Designing a minibinder against CbiX

An arginine projected from a helix of the target, offering both a charged tip and a long aliphatic stem on which aromatic rings could lie. The target was the cobalamin biosynthesis protein CbiX from Actinomycetes, and the binder was a helical minibinder of 78 residues. All structures and binding effects described here were computed, and none was tested by experiment.

Target sequence: MSGPAAGSRRLVTVAHGTRKAAGNRVAVGITRLAAERLGCEAVTSYVELCDPLLTEVLATSATPTVVLPLLLSTGFHLRQDLPAAVAGAGGPVVLGRSLGPHALLADAQVDQLRRAGATPGDPLVMVAAGSSDALATRDLDRAGDLLARAWGGPVRVATLSGLGHRPEEVVRAGDRVSPYLLASGFFADRAARVAREAGATLVADVIGPHPLVVDLVVRRTRALFSIDPADLHESADTAPLG

Starting binder: SDDDEDDKFELKIIKAWIKKAKKEMKHIKKSQDAKKIIAFFQWLYMQSDVPETKKEIKKVIKKAKKVYKKVEKEEAKQ

A model of the two together, with the target as the first chain:
């Protein structure tokens, strides 16, 4: 039986943060379940609004850390804020990719659609929060393609803000809607409301602390834990910043 | 092809960010600011599957590491 990954390494997850406790519980739930499977110490952290902040968690410890963003895409501000927190760390840190896009997230979306009563192949729109970041917007198109493959039919993508098209422009009467969101909250409520007003007949739940999301977090963390910082020294361009 | 266009789009965006970072590096006075640039591009490196994008990111990381060492040495004189 293998021991804890990378000995005394820890997992720090990072979510957007919200003042609504229910939204933050998804990040805590995912982190707890992943830590149990990994056999490691883990901390849920937040970019803003909630303690503990990622910057504080990293700055006050020398423990070797994998940071895993619980983000479905990366907006412009997070593209700056997460590396800046890493640069301020007291010990070695590896910052992993955002969770999305990924086939496991698409499978979780299909599961939520089926639980809501949708039939695979039904007319489908994926509604995301959106951003002004062009690469994040490309990632949403990739997430839509992954969902289409898992669903067995075409998927249209809408965004609540930023680049892309609003749900009012994309949703047609009779459409099913999959919110591309990890947690309930303001964006989830807005996505459901605008989708129904545009004629959607079914809006699935957000992805939530789905077992497939926990699987993805465990897989990503394990891969990063298996990378010895000393071996990364020989590939200096990917070495953790201390 | 569609894959080639997607790769070119990514590279275009990354090159613009590299250009901005190179301008910023000319005026860095604190080694911590160079460290932020290194972390930013290391994260972008890990996110890309495009060899040409990774190659360009590698170059700017090497430059940023040189700037870091230079500025850190100047800080040590204080």
């Amino acid at each position: 039986m293998s021991g804890p990954a990378a000995g005394s390494r820890r997992l720090v997850t990072v979510a957007h943060g919200t003042r609504k406790a229910a939204g933050n519980r998804v990040a805590v739930g995912i982190t707890r379940l992943a830590a149990e499977r990994l056999g490691c110490e883990a901390v849920t952290s937040y970019v803003e609004l909630c303690d503990p902040l990622l910057t504080e968690v990293l700055a006050t410890s020398a423990t070797p850390t994998v940071v895993l963003p619980l983000l479905l895409s990366t907006g412009f501000h997070l593209r700056q804020d997460l590396p800046a927190a890493v640069a301020g760390a007291g010990g070695p840190v590896v910052l992993g990719r955002s969770l999305g896009p990924h086939a496991l997230l698409a499978d979780a979306q299909v599961d939520q659609l089926r639980r809501a009563g949708a039939t695979p192949g039904d007319p489908l729109v994926m509604v995301a929060a959106g951003s002004s970041d062009a690469l994040a917007t490309r990632d949403l198109d990739r997430a839509g393609d992954l969902l289409a493959r898992a669903w067995g039919g075409p998927v249209r993508v809408a965004t609540l803000s930023g680049l892309g098209h609003r749900p009012e422009e994309v949703v047609r009467a009779g459409d099913r809607v999959s919110p591309y969101l990890l947690a309930s909250g303001f964006f989830a409520d807005r996505a459901a409301r605008v989708a129904r007003e545009a004629g959607a007949t079914l809006v699935a739940d957000v992805i939530g602390p789905h077992p497939l999301v926990v699987d993805l977090v465990v897989r990503r963390t394990r891969a990063l834990f298996s990378i010895d910082p000393a071996d990364l020294h020989e590939s200096a361009d990917t070495a953790p910043l201390g | 092809s569609d894959d080639d266009e997607d790769d070119k789009f990514e590279l275009k965006i990354i090159k613009a960010w590299i250009k901005k970072a190179k301008k910023e590096m000319k005026h860095i006075k604190k080694s911590q600011d160079a460290k932020k640039i290194i972390a930013f591009f290391q994260w972008l490196y890990m996110q890309s599957d495009v060899p040409e994008t990774k190659k360009e990111i590698k170059k700017v990381i090497k430059k940023a590491k040189k700037v870091y060492k230079k500025v850190e040495k100047e800080e040590a004189k204080q």

That arginine was Arg79. The binder's first helix set Trp17 against it and ran past target Ala134, Leu135 and Arg138. The second helix supplied Phe40 and Trp43, which lay against target Arg79 and Pro83. Each mutant was made from, and compared with, the reference, meaning the best design so far.

With Phe9→Leu/Tyr45→Leu, predicted binding held steady. Binder Phe9 had rested on target Ala134 and Leu135, while Tyr45, in the second helix, had grazed target Asp237. Neither leucine kept a lasting contact, and binder Asp6 lost its salt bridge to target Arg138, so these interactions seemed dispensable here. The starting design remained the reference.

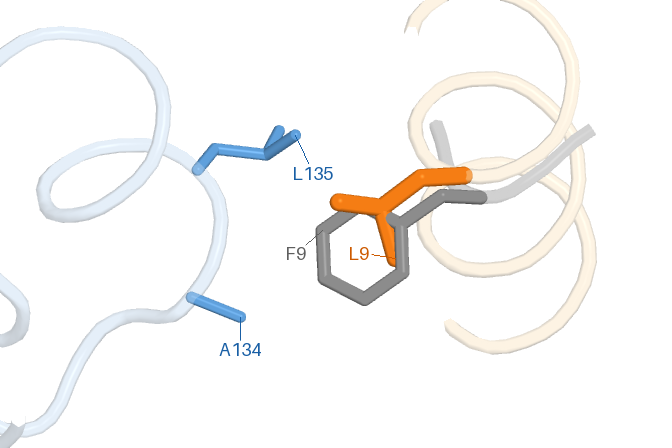
Phe9→Leu beside target Ala134 and Leu135, with the old side chain gray, the new one orange and the target residues blue. Throughout, dashed lines are the polar contacts of just the one model drawn; the text counts only contacts that most of the models share.

According to the prediction, Ile13→Tyr/Trp43→Asn made the binder far worse at holding the target. Binder Ile13 had touched target Leu135. Trp43 had nestled among target Thr74, Arg79, Leu82, Pro83 and Leu95 and hydrogen-bonded to the Gly96 backbone. The mutant could not be placed reliably. A small polar asparagine probably suited this largely nonpolar pocket poorly, although the bulky tyrosine may also have interfered.

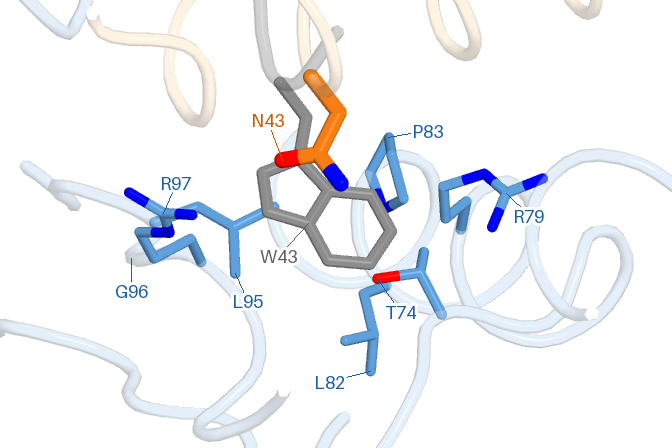
Trp43→Asn among target Thr74, Arg79, Leu82, Pro83 and Leu95.

Next, Asp49→Gln/Ile61→Arg was examined. Modelled binding was greatly diminished by it. Binder position 49, in a loop, stayed in marginal contact with target Arg97. In the third helix, Arg61 formed a salt bridge to target Asp237 where isoleucine had had no partner. The binder shifted, however, and its Trp43 came away from target Leu82 and Pro83, a loss that may have outweighed the new charge pair.

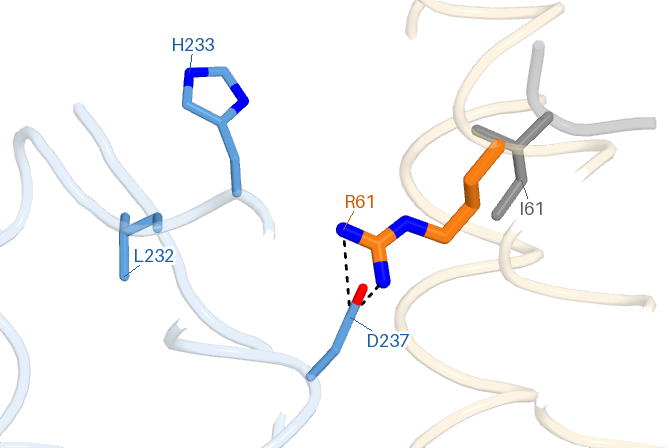
Ile61→Arg with target Leu232, His233 and Asp237.

With Gln42→Ala/Lys65→His, computed binding stayed about the same. Alanine gave up the hydrogen bond from binder Gln42 to the backbone of target Ala239, while His65 settled against target Ala236, which lysine had only brushed. The binder moved without evident benefit, and neither mutation was kept.

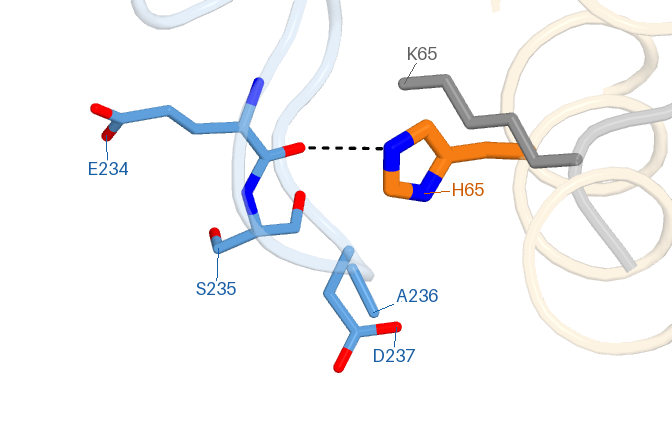
Lys65→His beside target residues Glu234 to Asp237.

Trp43→Val/Met46→Val was predicted to make the binder much worse at holding the target. Binder Trp43 had occupied the pocket, with Met46 lightly touching target Val94, Leu95, Arg97 and Leu224. No dependable arrangement of the mutant complex emerged. Valine was probably too short to replace the ring, and two β-branched residues may also have strained the second helix.

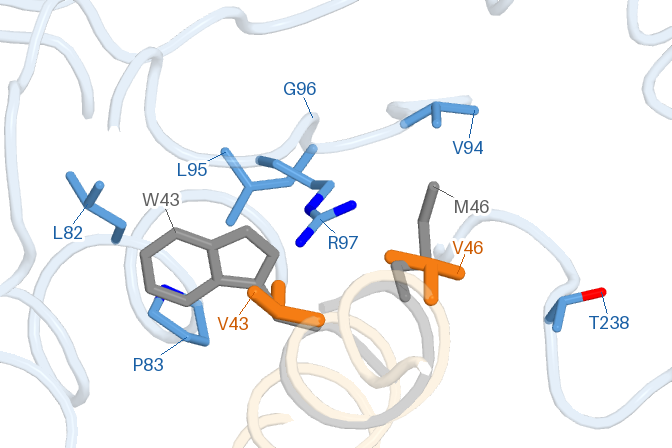
Trp43→Val/Met46→Val overlaid on the reference pose, near target Leu82, Pro83, Val94, Leu95 and Arg97.

When Ile38→Arg/Leu44→Ala was examined, predicted binding was diminished. In the second helix, Ile38 had leaned on target Leu241 and Leu44 had just reached target Arg79, but neither replacement held a contact. Binder Trp43 also lost target Leu82 and its bond to Gly96. New hydrogen bonds from binder Lys35 and Gln47 apparently did not repay these losses.

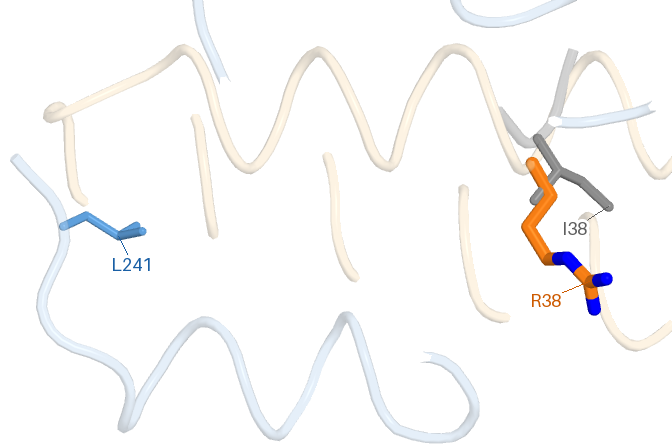
Ile38→Arg next to target Leu241.

With Gln32→Met/Trp43→Phe, predicted binding improved. Binder Gln32 had hydrogen-bonded to the backbone of target Ala87, whereas methionine lay against that alanine. Phe43 gave up the indole's bond to target Gly96 but kept the same packing partners, and binder Gln47 gained a bond to the backbone of target Ser98. The smaller ring may have fitted more comfortably, though the two mutations were not separated. Both entered the new reference.

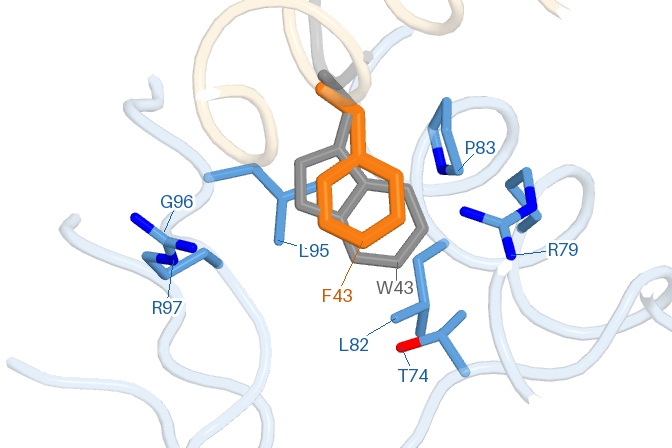
Trp43→Phe among target Thr74, Arg79, Leu82, Pro83, Leu95 and Gly96.

According to the prediction, Lys36→Phe/Ala39→Val left the binder no better or worse at holding the target. Binder Lys36 had touched target Ala87, and phenylalanine instead covered Gln80, Pro83 and Ala84. Binder Val39 kept alanine's contact with target Pro83 and added Val86 and Ala87. Broader nonpolar coverage of this helix thus brought no gain, and the reference stood.

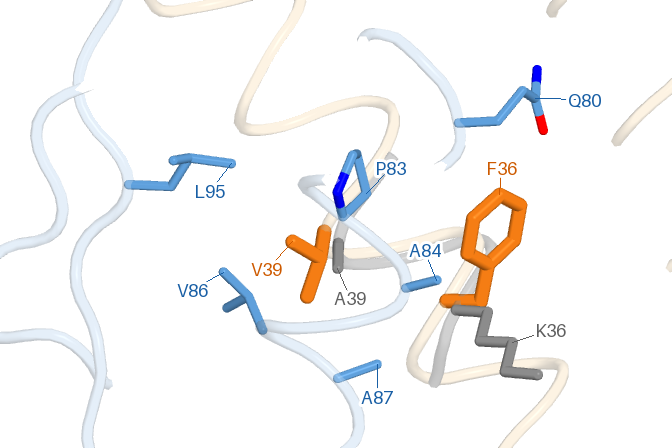
Lys36→Phe/Ala39→Val along target Gln80, Pro83, Ala84, Val86 and Ala87.

The next mutant was Phe43→Tyr/Asp49→Glu. Computed binding was reduced by it. Binder Glu49 preserved the salt bridge to target Arg97 that aspartate made in this reference. Tyr43 hydrogen-bonded to target Thr74 but no longer reached Leu82, and the backbone of binder Gln47 lost its bond to target Arg97. The hydroxyl was the likelier culprit, perhaps drawing the ring off its nonpolar seat.

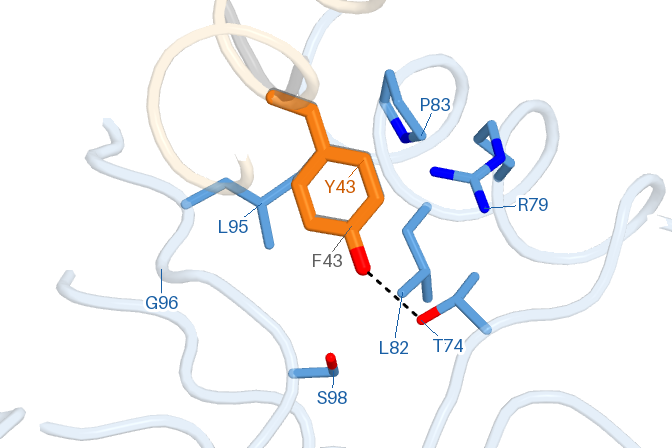
Phe43→Tyr with target Thr74, Arg79, Leu82, Pro83 and Leu95.

With Phe43→Gln/Tyr45→Ile, modelled binding weakened sharply. The binder gave up both the ring in the pocket and the tyrosine that now rested on target Ala236, and its position became uncertain. Since leucine had earlier been tolerated at position 45, the polar glutamine at 43 was the more plausible cause.

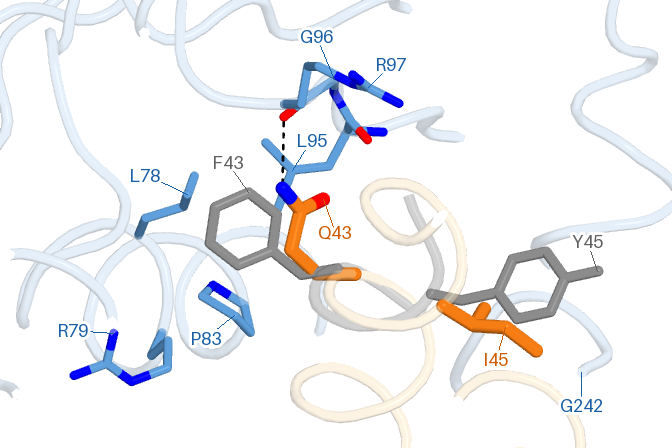
Phe43→Gln/Tyr45→Ile near target Leu78, Arg79, Pro83 and Leu95.

Met32→Leu/Lys65→Arg was predicted to make little difference to the binder's hold. Leucine met target Ala87 as methionine had, suggesting that either nonpolar side chain could serve. Binder Lys65 had contacted and hydrogen-bonded to target His233, whereas arginine only skimmed Ser235 and Ala236. Neither mutation was carried forward.

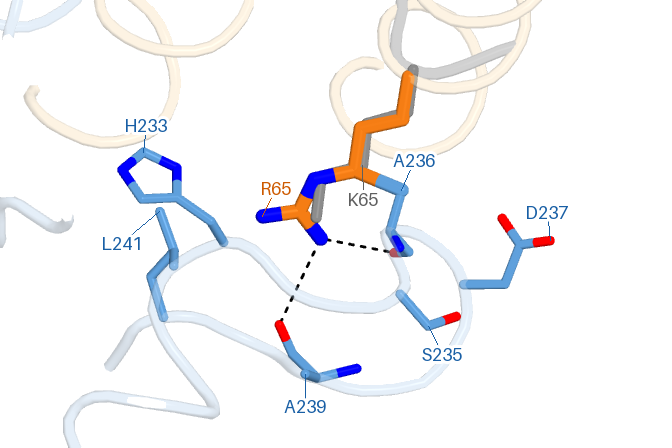
Lys65→Arg beside target His233, Ser235 and Ala236.

Then Asp6→Ser/Leu44→Gln was examined. Predicted binding was enhanced by it. Binder Asp6 had formed salt bridges with target Arg138 and Arg142, while serine made only a bond from its backbone to Arg138. Binder Leu44 had simply rested on target Arg79. Glutamine kept that contact and hydrogen-bonded to both the arginine's side chain and its backbone, as an amide that donates and accepts can do. Binder Trp17 and Phe40 also reached target Phe76. The glutamine offered the readier explanation, though it was not tested alone, and both mutations joined the reference.

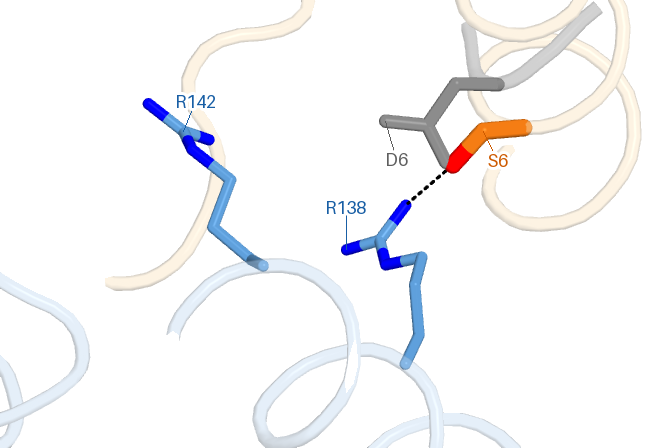
Asp6→Ser with target Arg138 and Arg142.

With Phe9→Gly/Gln44→Lys, computed binding weakened greatly. Glycine lost the ring's contacts with target Ala134 and Leu135 and may have loosened the first helix. Lysine lost the hydrogen bonds to target Arg79 and brought a like charge near it, while binder Trp17 and Phe40 parted from target Phe76. Leucine at position 9 had shed the same contacts harmlessly, which pointed to the lysine, glycine's flexibility, or both.

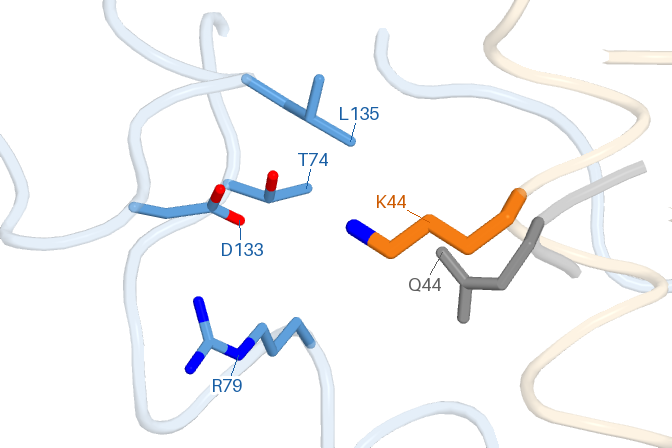
Gln44→Lys near target Thr74, Arg79, Asp133 and Leu135.

According to the prediction, Phe40→Arg/Lys58→Asn made the binder worse at holding the target. Binder Phe40 had spanned target Phe76, Arg79, Gln80 and Pro83. Arginine hydrogen-bonded to Gln80 but left Phe76 and Arg79, and binder Gln44 lost its bond to the Arg79 backbone. Position 58, in the third helix, had no lasting contact either way, so the missing ring probably mattered more.

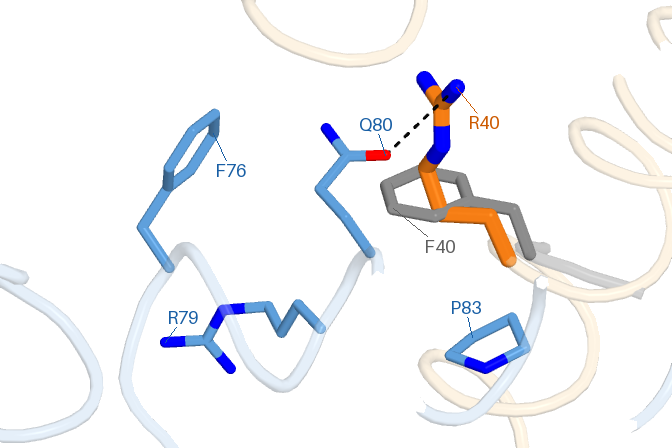
Phe40→Arg with target Phe76, Arg79, Gln80 and Pro83.

Phe40→Trp/Lys65→Asn came next, and it diminished modelled binding. Binder position 65 stayed at the fringe, near target His233. Trp40 lost target Phe76 and hydrogen-bonded to the Arg79 backbone, while binder Gln44 lost its own bond there. As in the arginine mutant, binder Trp17 left target Phe76 and binder Phe43 left target Pro69. Being aromatic was apparently not enough, as the larger ring seemed to disturb its neighbours.

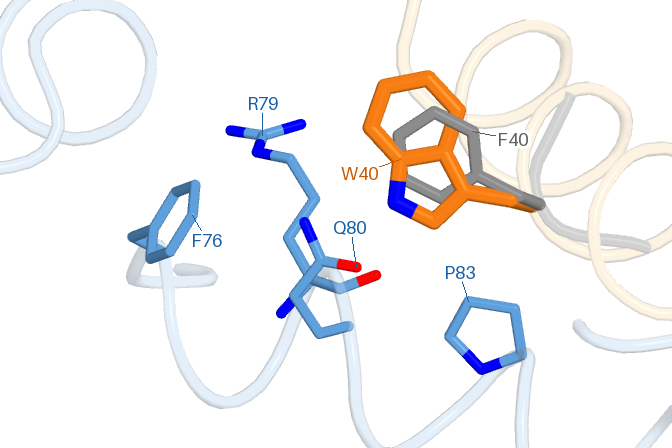
Phe40→Trp with target Phe76, Arg79, Gln80 and Pro83.

With Ser6→Gln/Ile61→Thr, predicted binding held steady. Glutamine lay against target Arg138 in place of serine's backbone hydrogen bond, apparently an even exchange. Binder position 61 did not engage the target as either isoleucine or threonine. The reference was unchanged.

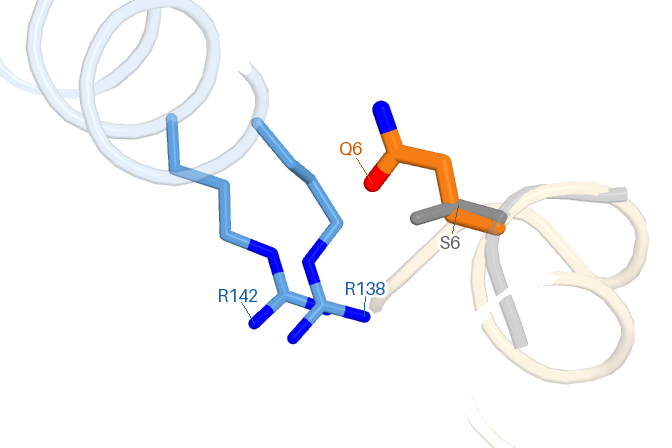
Ser6→Gln beside target Arg138 and Arg142.

Ser1→Asp/Trp17→Gln was predicted to loosen the binder's hold. The binder's first residue had no stable partner before or after. Trp17, however, had bridged target Phe76, Arg79 and Leu135, and glutamine held none of them. Binder Phe40 also lost target Phe76, and binder Gln44 lost part of its contact with Arg79, suggesting that the broad indole supported the whole cluster.

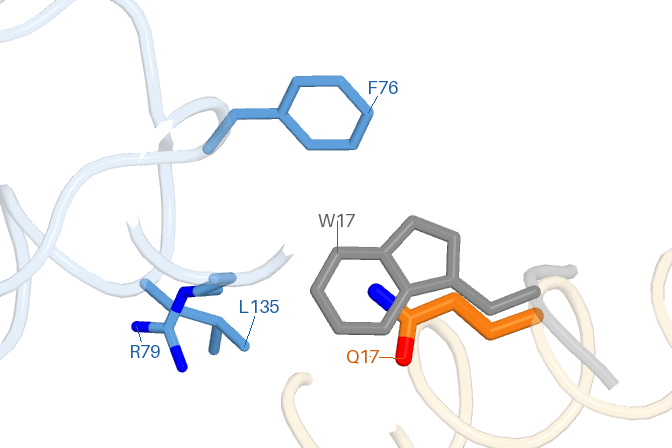
Trp17→Gln among target Phe76, Arg79 and Leu135.

When Ser6→Gln/Lys65→Glu was examined, computed binding was essentially unaffected. Glutamine again traded the backbone bond for packing against target Arg138, and binder Phe9 slipped off target Leu135. Binder position 65 only grazed target His233 with either charge, which probably explained why the reversal was tolerated. The mutations were not kept.

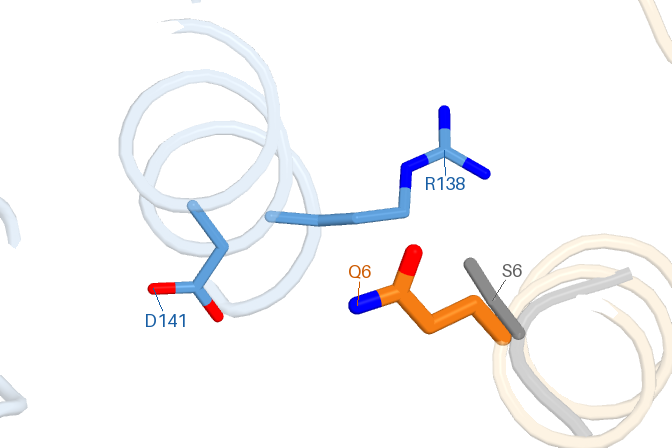
Ser6→Gln beside target Arg138 and Asp141.

The best design overall carried Asp6→Ser/Gln32→Met/Trp43→Phe/Leu44→Gln. It was predicted to bind far better than the starting design, and its interface was modelled with confidence.

Final binder: SDDDESDKFELKIIKAWIKKAKKEMKHIKKSMDAKKIIAFFQFQYMQSDVPETKKEIKKVIKKAKKVYKKVEKEEAKQ

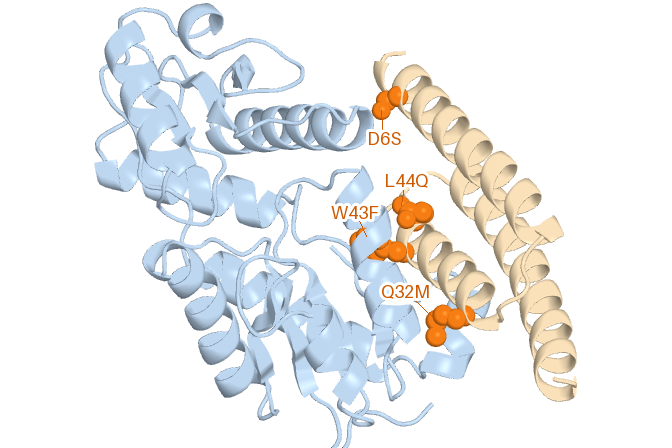
The final complex, with the target pale blue, the binder pale orange and the side chains that differ from the start as orange spheres.

Taken together, the predictions favored a closely fitted aromatic cluster around target Arg79. Binder position 43 did best with phenylalanine against target Leu82, Pro83 and Leu95, and tryptophan also served. The tyrosine mutant fared worse, and those carrying asparagine, valine or glutamine far worse. Phenylalanine was likewise favored at position 40 over arginine or tryptophan, and tryptophan at 17 over glutamine, with both rings reaching target Phe76. Because mutations came in pairs, these assignments remained inferences.

Around the rings, the favored design had a neutral amide at position 44 to hydrogen-bond with target Arg79 and a nonpolar side chain at 32 against target Ala87. Binder Gln47 and Asp49 met the target loop at Arg97 and Ser98, and binder Glu10 paired with target Arg138. Positions 6 and 65 tolerated variety, and extra nonpolar bulk at 36 and 39 earned nothing. The predictions argued against removing the central rings, placing positive charge beside target Arg79, or gaining a peripheral salt bridge at the expense of packing in the pocket.